Researcher: The target is imidazole glycerol phosphate synthase subunit HisH: MITIIDYKSGNLRSISNSFKKIGSKAIITGNPEEIANAKHLVLPGVGAFGTAMENIEPYKGLIYEHIDDGKPFLGICLGLQVLLSSSDEAPRVKGLDIFKGQVEKIPKGRKIPHMGWNQLKQVKNCPILDGLDGESFYFVHSYHAILDDDCNLSGTCDYGIDLTASISRDNVFATQFHPEKSGVPGLKILKNFVNL

The starting nanobody, numbered sequentially along its chain, is: EVQLLESGGGLVQPGGSLRLSCAASGFTISDKGMSWVRQAPGKGPEWVSGIDGFNGRTYYADSVKGRFTISRDNSKNTLYLQMNSLRAEDTAVYYCAKGMGYGREYGGIYYRGQGTLVTVSS

Computed backbone of the complex, before any changes:
């Protein structure tokens, strides 16, 4: 059973349907008891960092407890960015601080937002990326994560500079790209996550 | 009341081995993340190893990979750390902790024991 947090942000139906396509049961829920009982937890997200953190606030304890119990966790797009300490998008708002670092606007020089298909370069072993180095995934974002500690960086993509495409530590995984919009390689990400 | 009691520390020569134990009471460890954290003299806490409450997957700091093994015995409600090929740099007070956390509180009370001293010296 995959639990997708409904904090009023993210491509909830697309994510749920993608899990169903790979033969997994998925629920979309804002119910604290259902989130607390999750075996695999998904934090989706699109839009503004500050609004997301306001809406996540009621669920922070549940997210921290899930992660601290060692259960699989996946952040998608904005769901990656909120795992960082802070974001220049909302400088006075603290992130979940699960990964030390900050989110910054993609540098001038290429079109912003970074939108479209781009190739993943895997930079360390990561269970959800198994078999997917060099595959293309769908990105749509204007901000990117900069980790304080490169050991948590699992994948990059080239957009004039190396942008963070995925991060991981222990049971915690996140992608800047949208696996639910990335075709067969995206479904493989989700299948690898389910099999954790 | 949640309590964690570490034991098994002592003086050991470089290259030696020790097995640390952590007896847990006030909660059942079988479905919880558990971890070992160490603190060397004059330094801050360093996360060493974790075992998850879902599949029993184990995780290690780079400094101890291949030398240390975390495990648990759910019937005894006890966490273990097998430490092999010990080095002087492993000298520290070792604490077990409830959770996979890296010395952080996640929306609740952080629980660890009083620690057990491991000294590695010739």
């Amino acid at each position: 059973m995959i639990t997708i947090i409904d904090y009023k942000s993210g491509n909830l139906r697309s994510i749920s349907n993608s899990f169903k396509k790979i033969g997994s049961k998925a629920i979309i829920t804002g119910n604290p008891e259902e989130i607390a009982n999750a075996k695999h937890l998904v934090l989706p997200g699109v839009g503004a960092f500050g609004t997301a953190m306001e809406n996540i606030e009621p669920y922070k304890g549940l997210i921290y407890e899930h992660i601290d119990d060692g259960k699989p966790f996946l952040g998608i797009c904005l769901g990656l960015q909120v795992l960082l300490s802070s974001s220049d998008e909302a400088p006075r708002v603290k992130g979940l601080d699960i990964f030390k670092g900050q989110v910054e606007k993609i540098p001038k020089g290429r079109k912003i937002p970074h939108m479209g298909w781009n190739q993943l370069k895997q930079v360390k072993n990561c269970p959800i990326l198994d078999g997917l180095d060099g595959e293309s995934f769908y990105f749509v974002h204007s901000y990117h994560a900069i980790l304080d500690d490169d050991c948590n960086l699992s994948g990059t993509c080239d957009y004039g500079i190396d942008l963070t495409a995925s991060i991981s530590r222990d049971n915690v995984f996140a992608t800047q790209f949208h696996p639910e919009k990335s075709g067969v390689p995206g479904l493989k990400i989700l299948k690898n996550f389910v099999n954790l | 009341e949640v309590q964690l009691l570490e034991s098994g520390g002592g003086l050991v020569q470089p290259g030696g081995s020790l097995r640390l134990s952590c007896a847990a009471s006030g909660f059942t460890i079988s479905d919880k993340g558990m971890s070992w954290v160490r603190q060397a003299p004059g330094k801050g806490p360093e996360w060493v190893s974790g075992i998850d409450g879902f599949n029993g997957r184990t995780y290690y700091a780079d400094s101890v990979k291949g030398r240390f093994t975390i495990s648990r015995d759910n019937s005894k409600n006890t966490l273990y750390l097998q430490m092999n090929s010990l080095r002087a740099e492993d000298t520290a007070v070792y604490y077990c902790a409830k959770g996979m956390g890296y010395g952080r509180e996640y929306g609740g009370i952080y629980y660890r024991g009083q620690g057990t001293l491991v000294t590695v010296s010739s």

Modeller: None of these binders has been made or tested, so all structures and binding effects are predictions.

Researcher: Does D52I, in the binder's CDR2, improve complementarity with the target?

Modeller: No, predicted binding worsens. Asp52 rests against the target's Gly70, whereas the isoleucine variant has no reliable pose. A branched hydrocarbon may suit that loop less well than a small polar group. The starting design remains the running best.

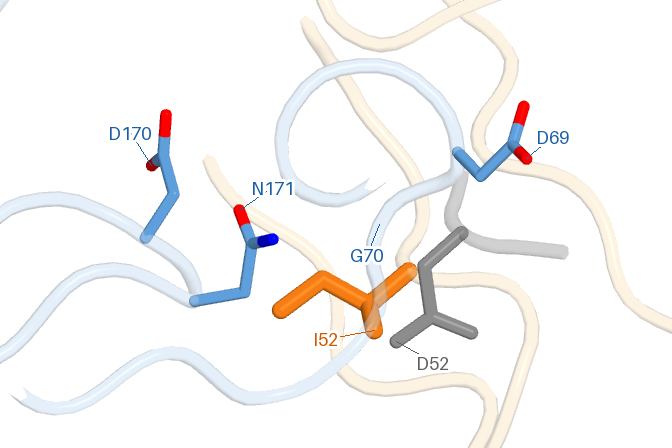
D52I beside target Asp69, Gly70, Asp170 and Asn171, with the old side chain gray, the new one orange and target residues blue. In every panel, a dashed line is a polar contact in that particular model; a bond that most other predictions lack is treated as absent in the text.

Researcher: Does D31S, in CDR1, leave binding intact?

Modeller: Yes, predicted binding is essentially untouched. Asp31 has no consistent target contact here, which may explain the tolerance, although the serine variant's placement is uncertain. It is not carried forward.

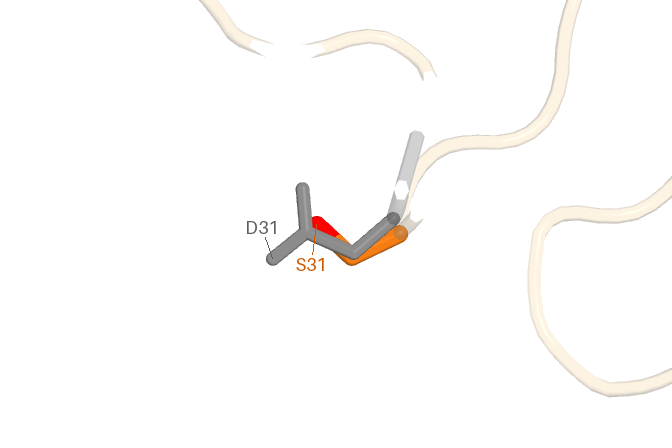
D31S, with no target residue near enough to be drawn.

Researcher: Say whether G99H, in CDR3, hurts or helps binding.

Modeller: It hurts in the prediction, so glycine stays. Gly99 only grazes the target's Asp68, and the histidine variant cannot be placed with confidence. There may be too little room for a ring.

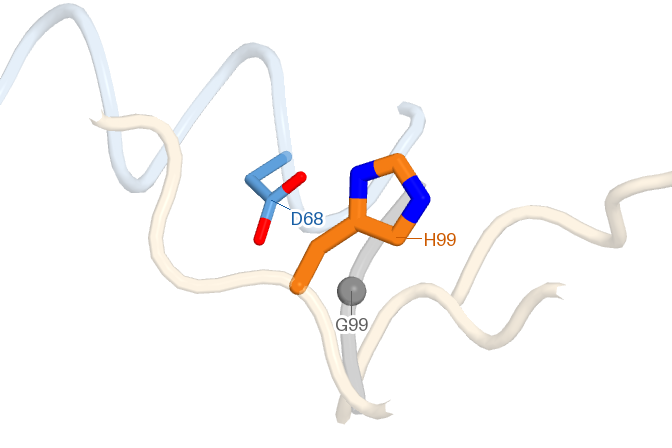
G99H laid onto the earlier design's pose, near target Asp68.

Researcher: Does D52H improve the fit at the interface?

Modeller: No, modelled binding worsens, and Asp52 stays. Histidine is polar, but larger than the aspartate beside target Gly70 and without its negative charge. Either difference could matter, and there is no dependable pose to distinguish them.

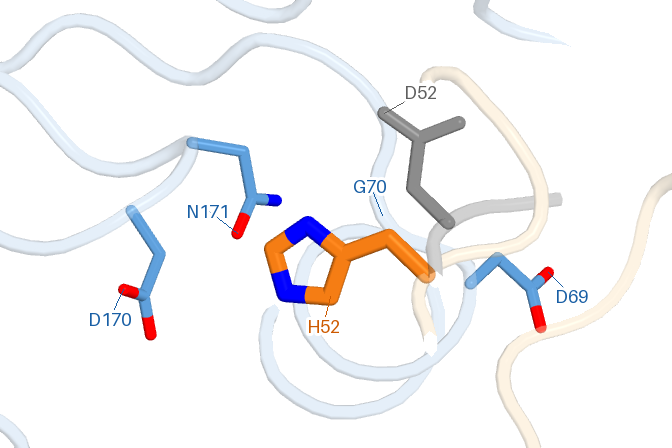
D52H with target Asp69, Gly70, Asp170 and Asn171.

Researcher: Does M100H, in CDR3, leave binding intact?

Modeller: No, it impairs predicted binding and is dropped. Met100 lies against target Asp68 and Gly70, and its backbone hydrogen-bonds to Asp68. The variant's pose is unresolved, but a rigid, polar ring plausibly fits less well than a flexible, nonpolar chain.

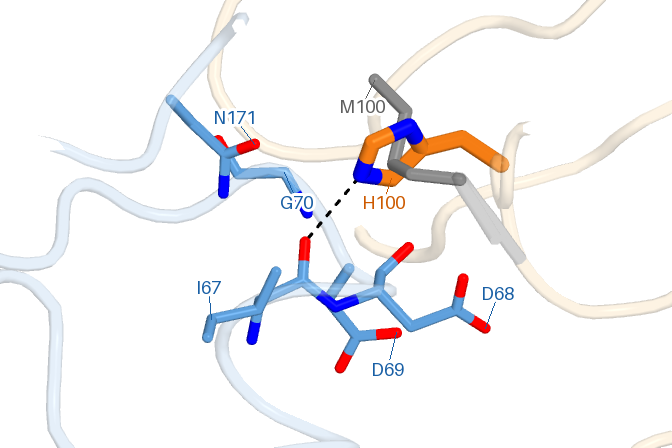
M100H with target Ile67, Asp68, Asp69, Gly70 and Asn171.

Researcher: Does G99P hurt or help?

Modeller: It is predicted to hurt, so Gly99 remains at the edge of target Asp68. No trustworthy pose emerges. Proline restricts the backbone and removes its amide hydrogen, which might disturb a CDR3 shape that glycine permits.

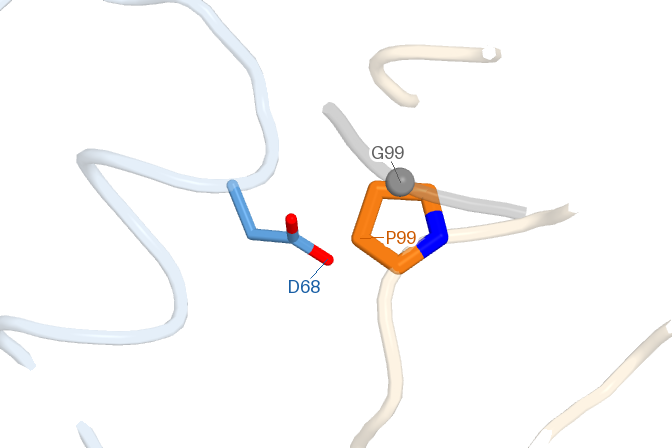
G99P laid onto the earlier design's pose, beside target Asp68.

Researcher: Does F54Y, in CDR2, improve complementarity?

Modeller: No, predicted binding is about the same, and Phe54 is retained. Both rings sit against the target's Lys39, His40, Lys71, Pro72 and Leu196. That suggests the aromatic surface does the packing, with little to gain from an added hydroxyl.

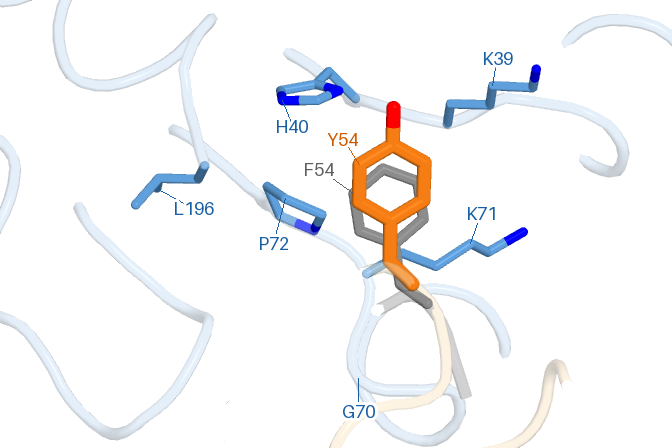
F54Y among target Lys39, His40, Lys71, Pro72 and Leu196.

Researcher: Does M100L leave binding intact?

Modeller: Yes, and it greatly improves predicted binding, making this variant the running best. Leu100 keeps the backbone hydrogen bonds and packing with target Asp68 but loses contact with Gly70. Elsewhere, binder Asp52 eases away from target Gly70, binder Tyr59 leaves target Asp170, and binder Gly33 changes how it hydrogen-bonds to target Asp69. These contacts do not explain so large a gain. Leucine, nonpolar but less flexible than methionine, may steady the loop.

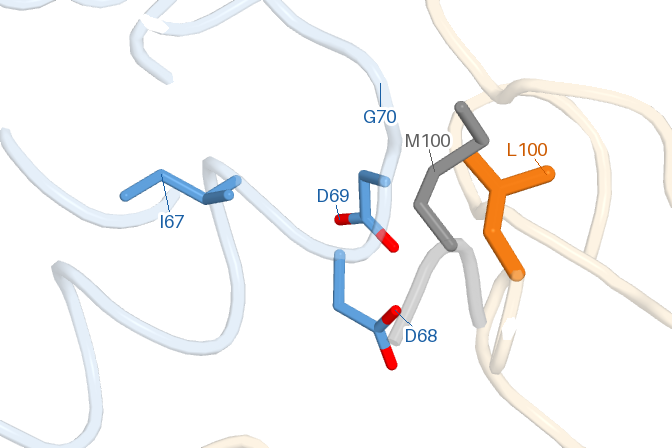
M100L with target Ile67, Asp68, Asp69 and Gly70.

Researcher: Say whether adding K32Y, in CDR1, hurts or helps.

Modeller: It hurts predicted binding badly, so Lys32 stays. The lysine lightly touches target Asp69, whereas the tyrosine meets target Cys151 with the binder in a different pose. Losing a positive charge near an acidic stretch, or adding a bulky ring, may disfavor the earlier arrangement.

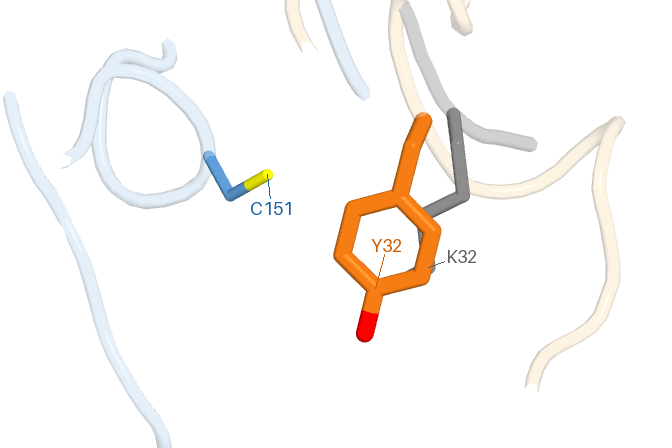
K32Y near target Cys151, with the old binder laid onto the new pose.

Researcher: Does G99K improve the fit to the target?

Modeller: No, computed binding is far worse, with no reliable pose, and glycine is kept. Lysine might seem a natural partner for nearby target Asp68, but histidine and proline also lose here. The position probably needs glycine's small size or backbone freedom.

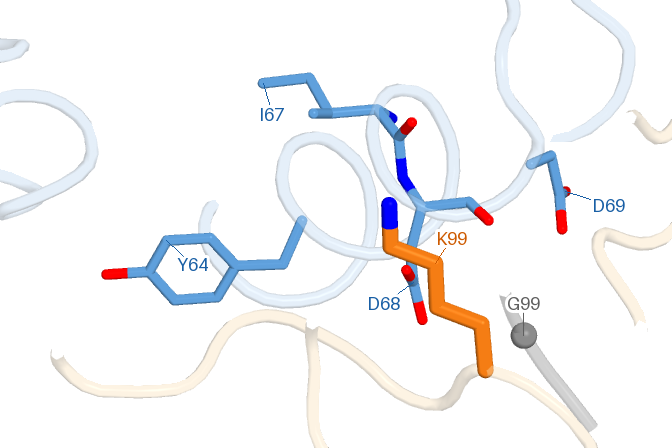
G99K laid onto the earlier design's pose, with target Tyr64, Ile67, Asp68 and Asp69.

Researcher: Does G103M, in CDR3, preserve binding?

Modeller: Yes, and predicted binding improves. Gly103 has no steady contact, while Met103 lies against target Tyr64 and Asp68 and hydrogen-bonds to Asp68 through its backbone. Binder Tyr102 also gains packing with target Ile67 and Asp170, as does binder Tyr106 with target Asp97. The long nonpolar chain seems to fill unused space and settle its neighbors. Met103 joins Leu100 in the running best.

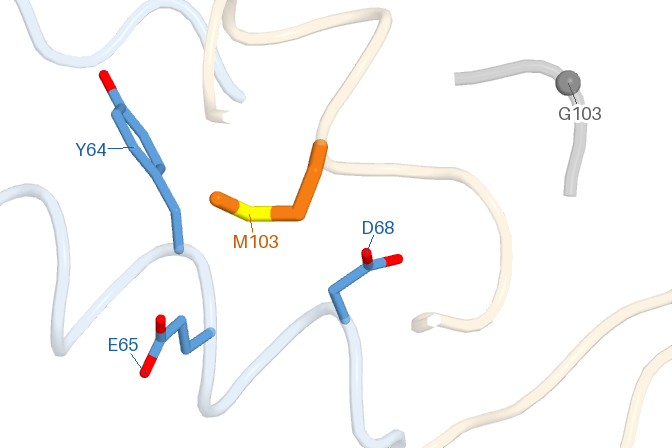
G103M with target Tyr64, Glu65 and Asp68, the old binder laid onto the new pose.

Researcher: Does L100K hurt or help?

Modeller: It hurts severely in the prediction, and Leu100 stays. Leucine offers target Asp68 packing and backbone hydrogen bonds, while the lysine variant has no convincing placement. Together with the histidine result, this suggests a need for nonpolar packing, even beside an acidic residue.

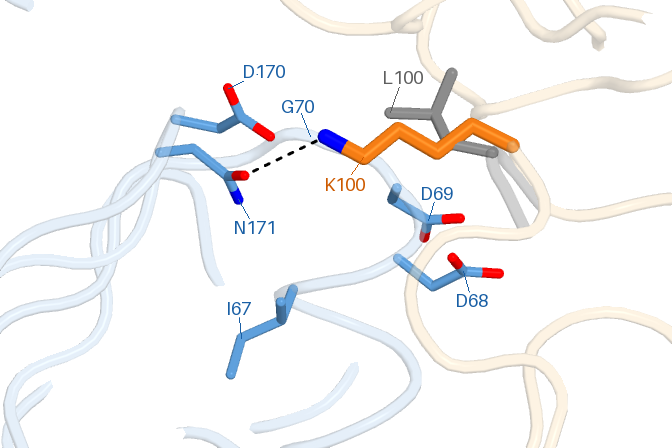
L100K with target Ile67, Asp68, Asp69, Gly70, Asp170 and Asn171.

Researcher: Does D52Y improve complementarity?

Modeller: No, predicted binding worsens sharply. In the running best, Asp52 only brushes target Asp69 and Gly70, and the tyrosine variant cannot be positioned reliably. Isoleucine, histidine and tyrosine all add bulk and remove the negative charge, so either could be the cause. Aspartate stays.

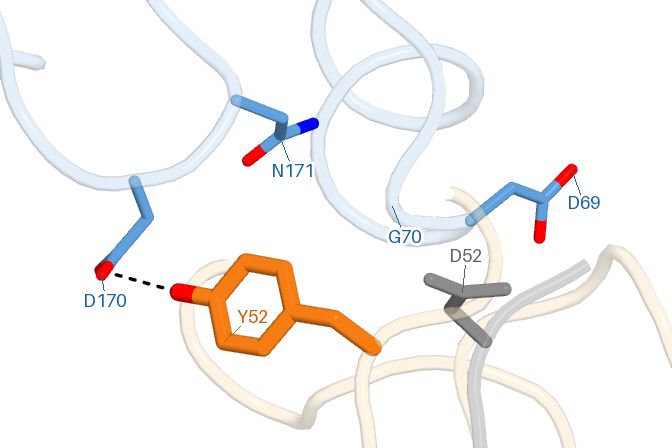
D52Y beside target Asp69, Gly70, Asp170 and Asn171.

Researcher: Does Y106Q, in CDR3, leave binding intact?

Modeller: Yes, and it improves modelled binding. Tyr106 contacts target Tyr64, Asp97 and Ile98 and hydrogen-bonds to Arg169. Gln106 gives up Ile98 and Arg169, keeps the other packing, and hydrogen-bonds to the backbone of target Asp97. A slimmer, flexible amide may match this loop's backbone better than a large ring does. The running best now includes Gln106.

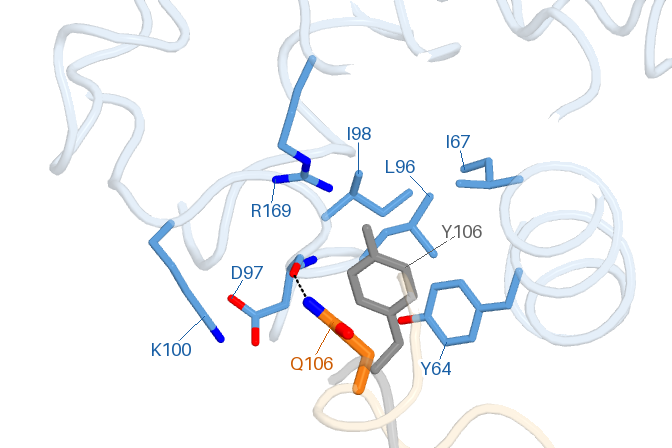
Y106Q with target Tyr64, Asp97, Ile98 and Arg169 among the surrounding residues.

Researcher: Say whether G53N, in CDR2, hurts or helps.

Modeller: It hurts predicted binding greatly and is not kept. Like Gly53, Asn53 makes a backbone-to-backbone hydrogen bond with target Asp69, and it adds packing there. Binder Lys32 gains a salt bridge to target Glu65 and escapes the like charge of target Lys71, while binder Asp52 and Tyr59 regain their starting contacts. However, binder Asp31 and Gly33 lose their backbone hydrogen bonds to target Lys71 and Asp69, respectively. The added side chain may displace CDR1, at a cost the new contacts cannot repay.

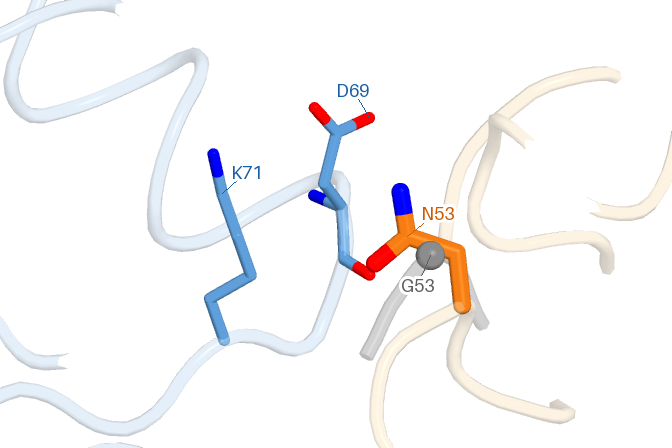
G53N with target Asp69 and Lys71.

Researcher: Does M103V improve the fit at the interface?

Modeller: No, predicted binding is far worse, so methionine stays. In the running best, Met103 reaches target Tyr64, Ile67 and Ile98. Valine keeps Tyr64 and the backbone hydrogen bond to target Asp68, but trades the isoleucines for acidic Glu65 and Asp68. It is probably too short to reach the hydrophobic patch. Among other shifts, binder Lys32 gains a salt bridge with target Asp69, while binder Asp31 loses its bond to target Lys71 and binder Tyr102 leaves target Asp170.

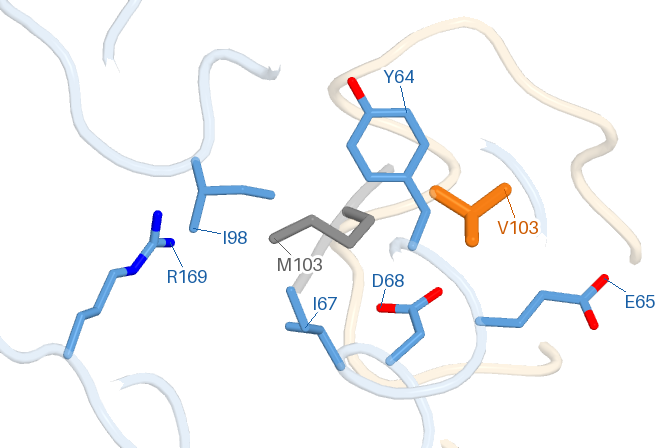
M103V with target Tyr64, Glu65, Ile67, Asp68, Ile98 and Arg169.

Researcher: Which variant ranks best overall?

Modeller: The one combining M100L, G103M and Y106Q, which has a confidently modelled interface and is predicted to bind far better than the start: EVQLLESGGGLVQPGGSLRLSCAASGFTISDKGMSWVRQAPGKGPEWVSGIDGFNGRTYYADSVKGRFTISRDNSKNTLYLQMNSLRAEDTAVYYCAKGLGYMREQGGIYYRGQGTLVTVSS

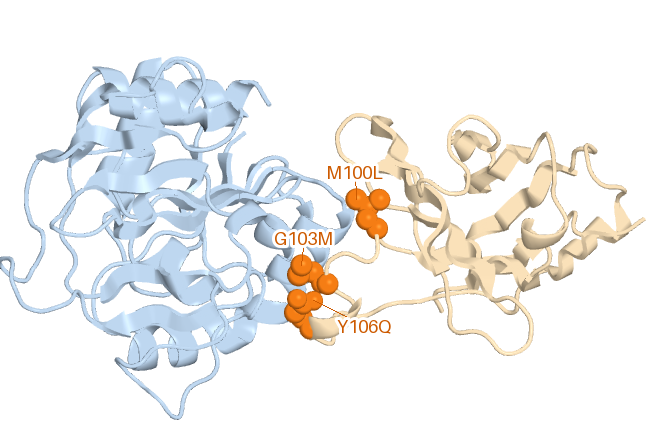
The whole final complex, with the target pale blue, the binder pale orange and the side chains from M100L, G103M and Y106Q as orange spheres.

Researcher: What does this target want from a binder?

Modeller: The predictions favor gripping the target's Asp68 and Asp69, at the end of a helix, with backbone hydrogen bonds. Binder residues 100 to 103 engage Asp68, while binder Gly33 and Gly53 engage Asp69.

Around that core, they favor leucine at binder position 100, a long nonpolar chain at 103 to reach target Tyr64, Ile67 and Ile98, and glutamine at 106 to meet the backbone of target Asp97. Phenylalanine or tyrosine serves at binder position 54, against target His40, Lys71, Pro72 and Leu196. Binder Tyr102 adds packing with target Ile67 and Asp170, though no variant tests it.

In the binder, they disfavor replacing Gly53 or Gly99, bulkier residues in place of Asp52, tyrosine at 32, polar or charged side chains at 100, and a short branched one at 103. Although the site is acidic, lysine at 99 or 100 is predicted to weaken binding greatly, so fit appears to matter more there than opposite charge.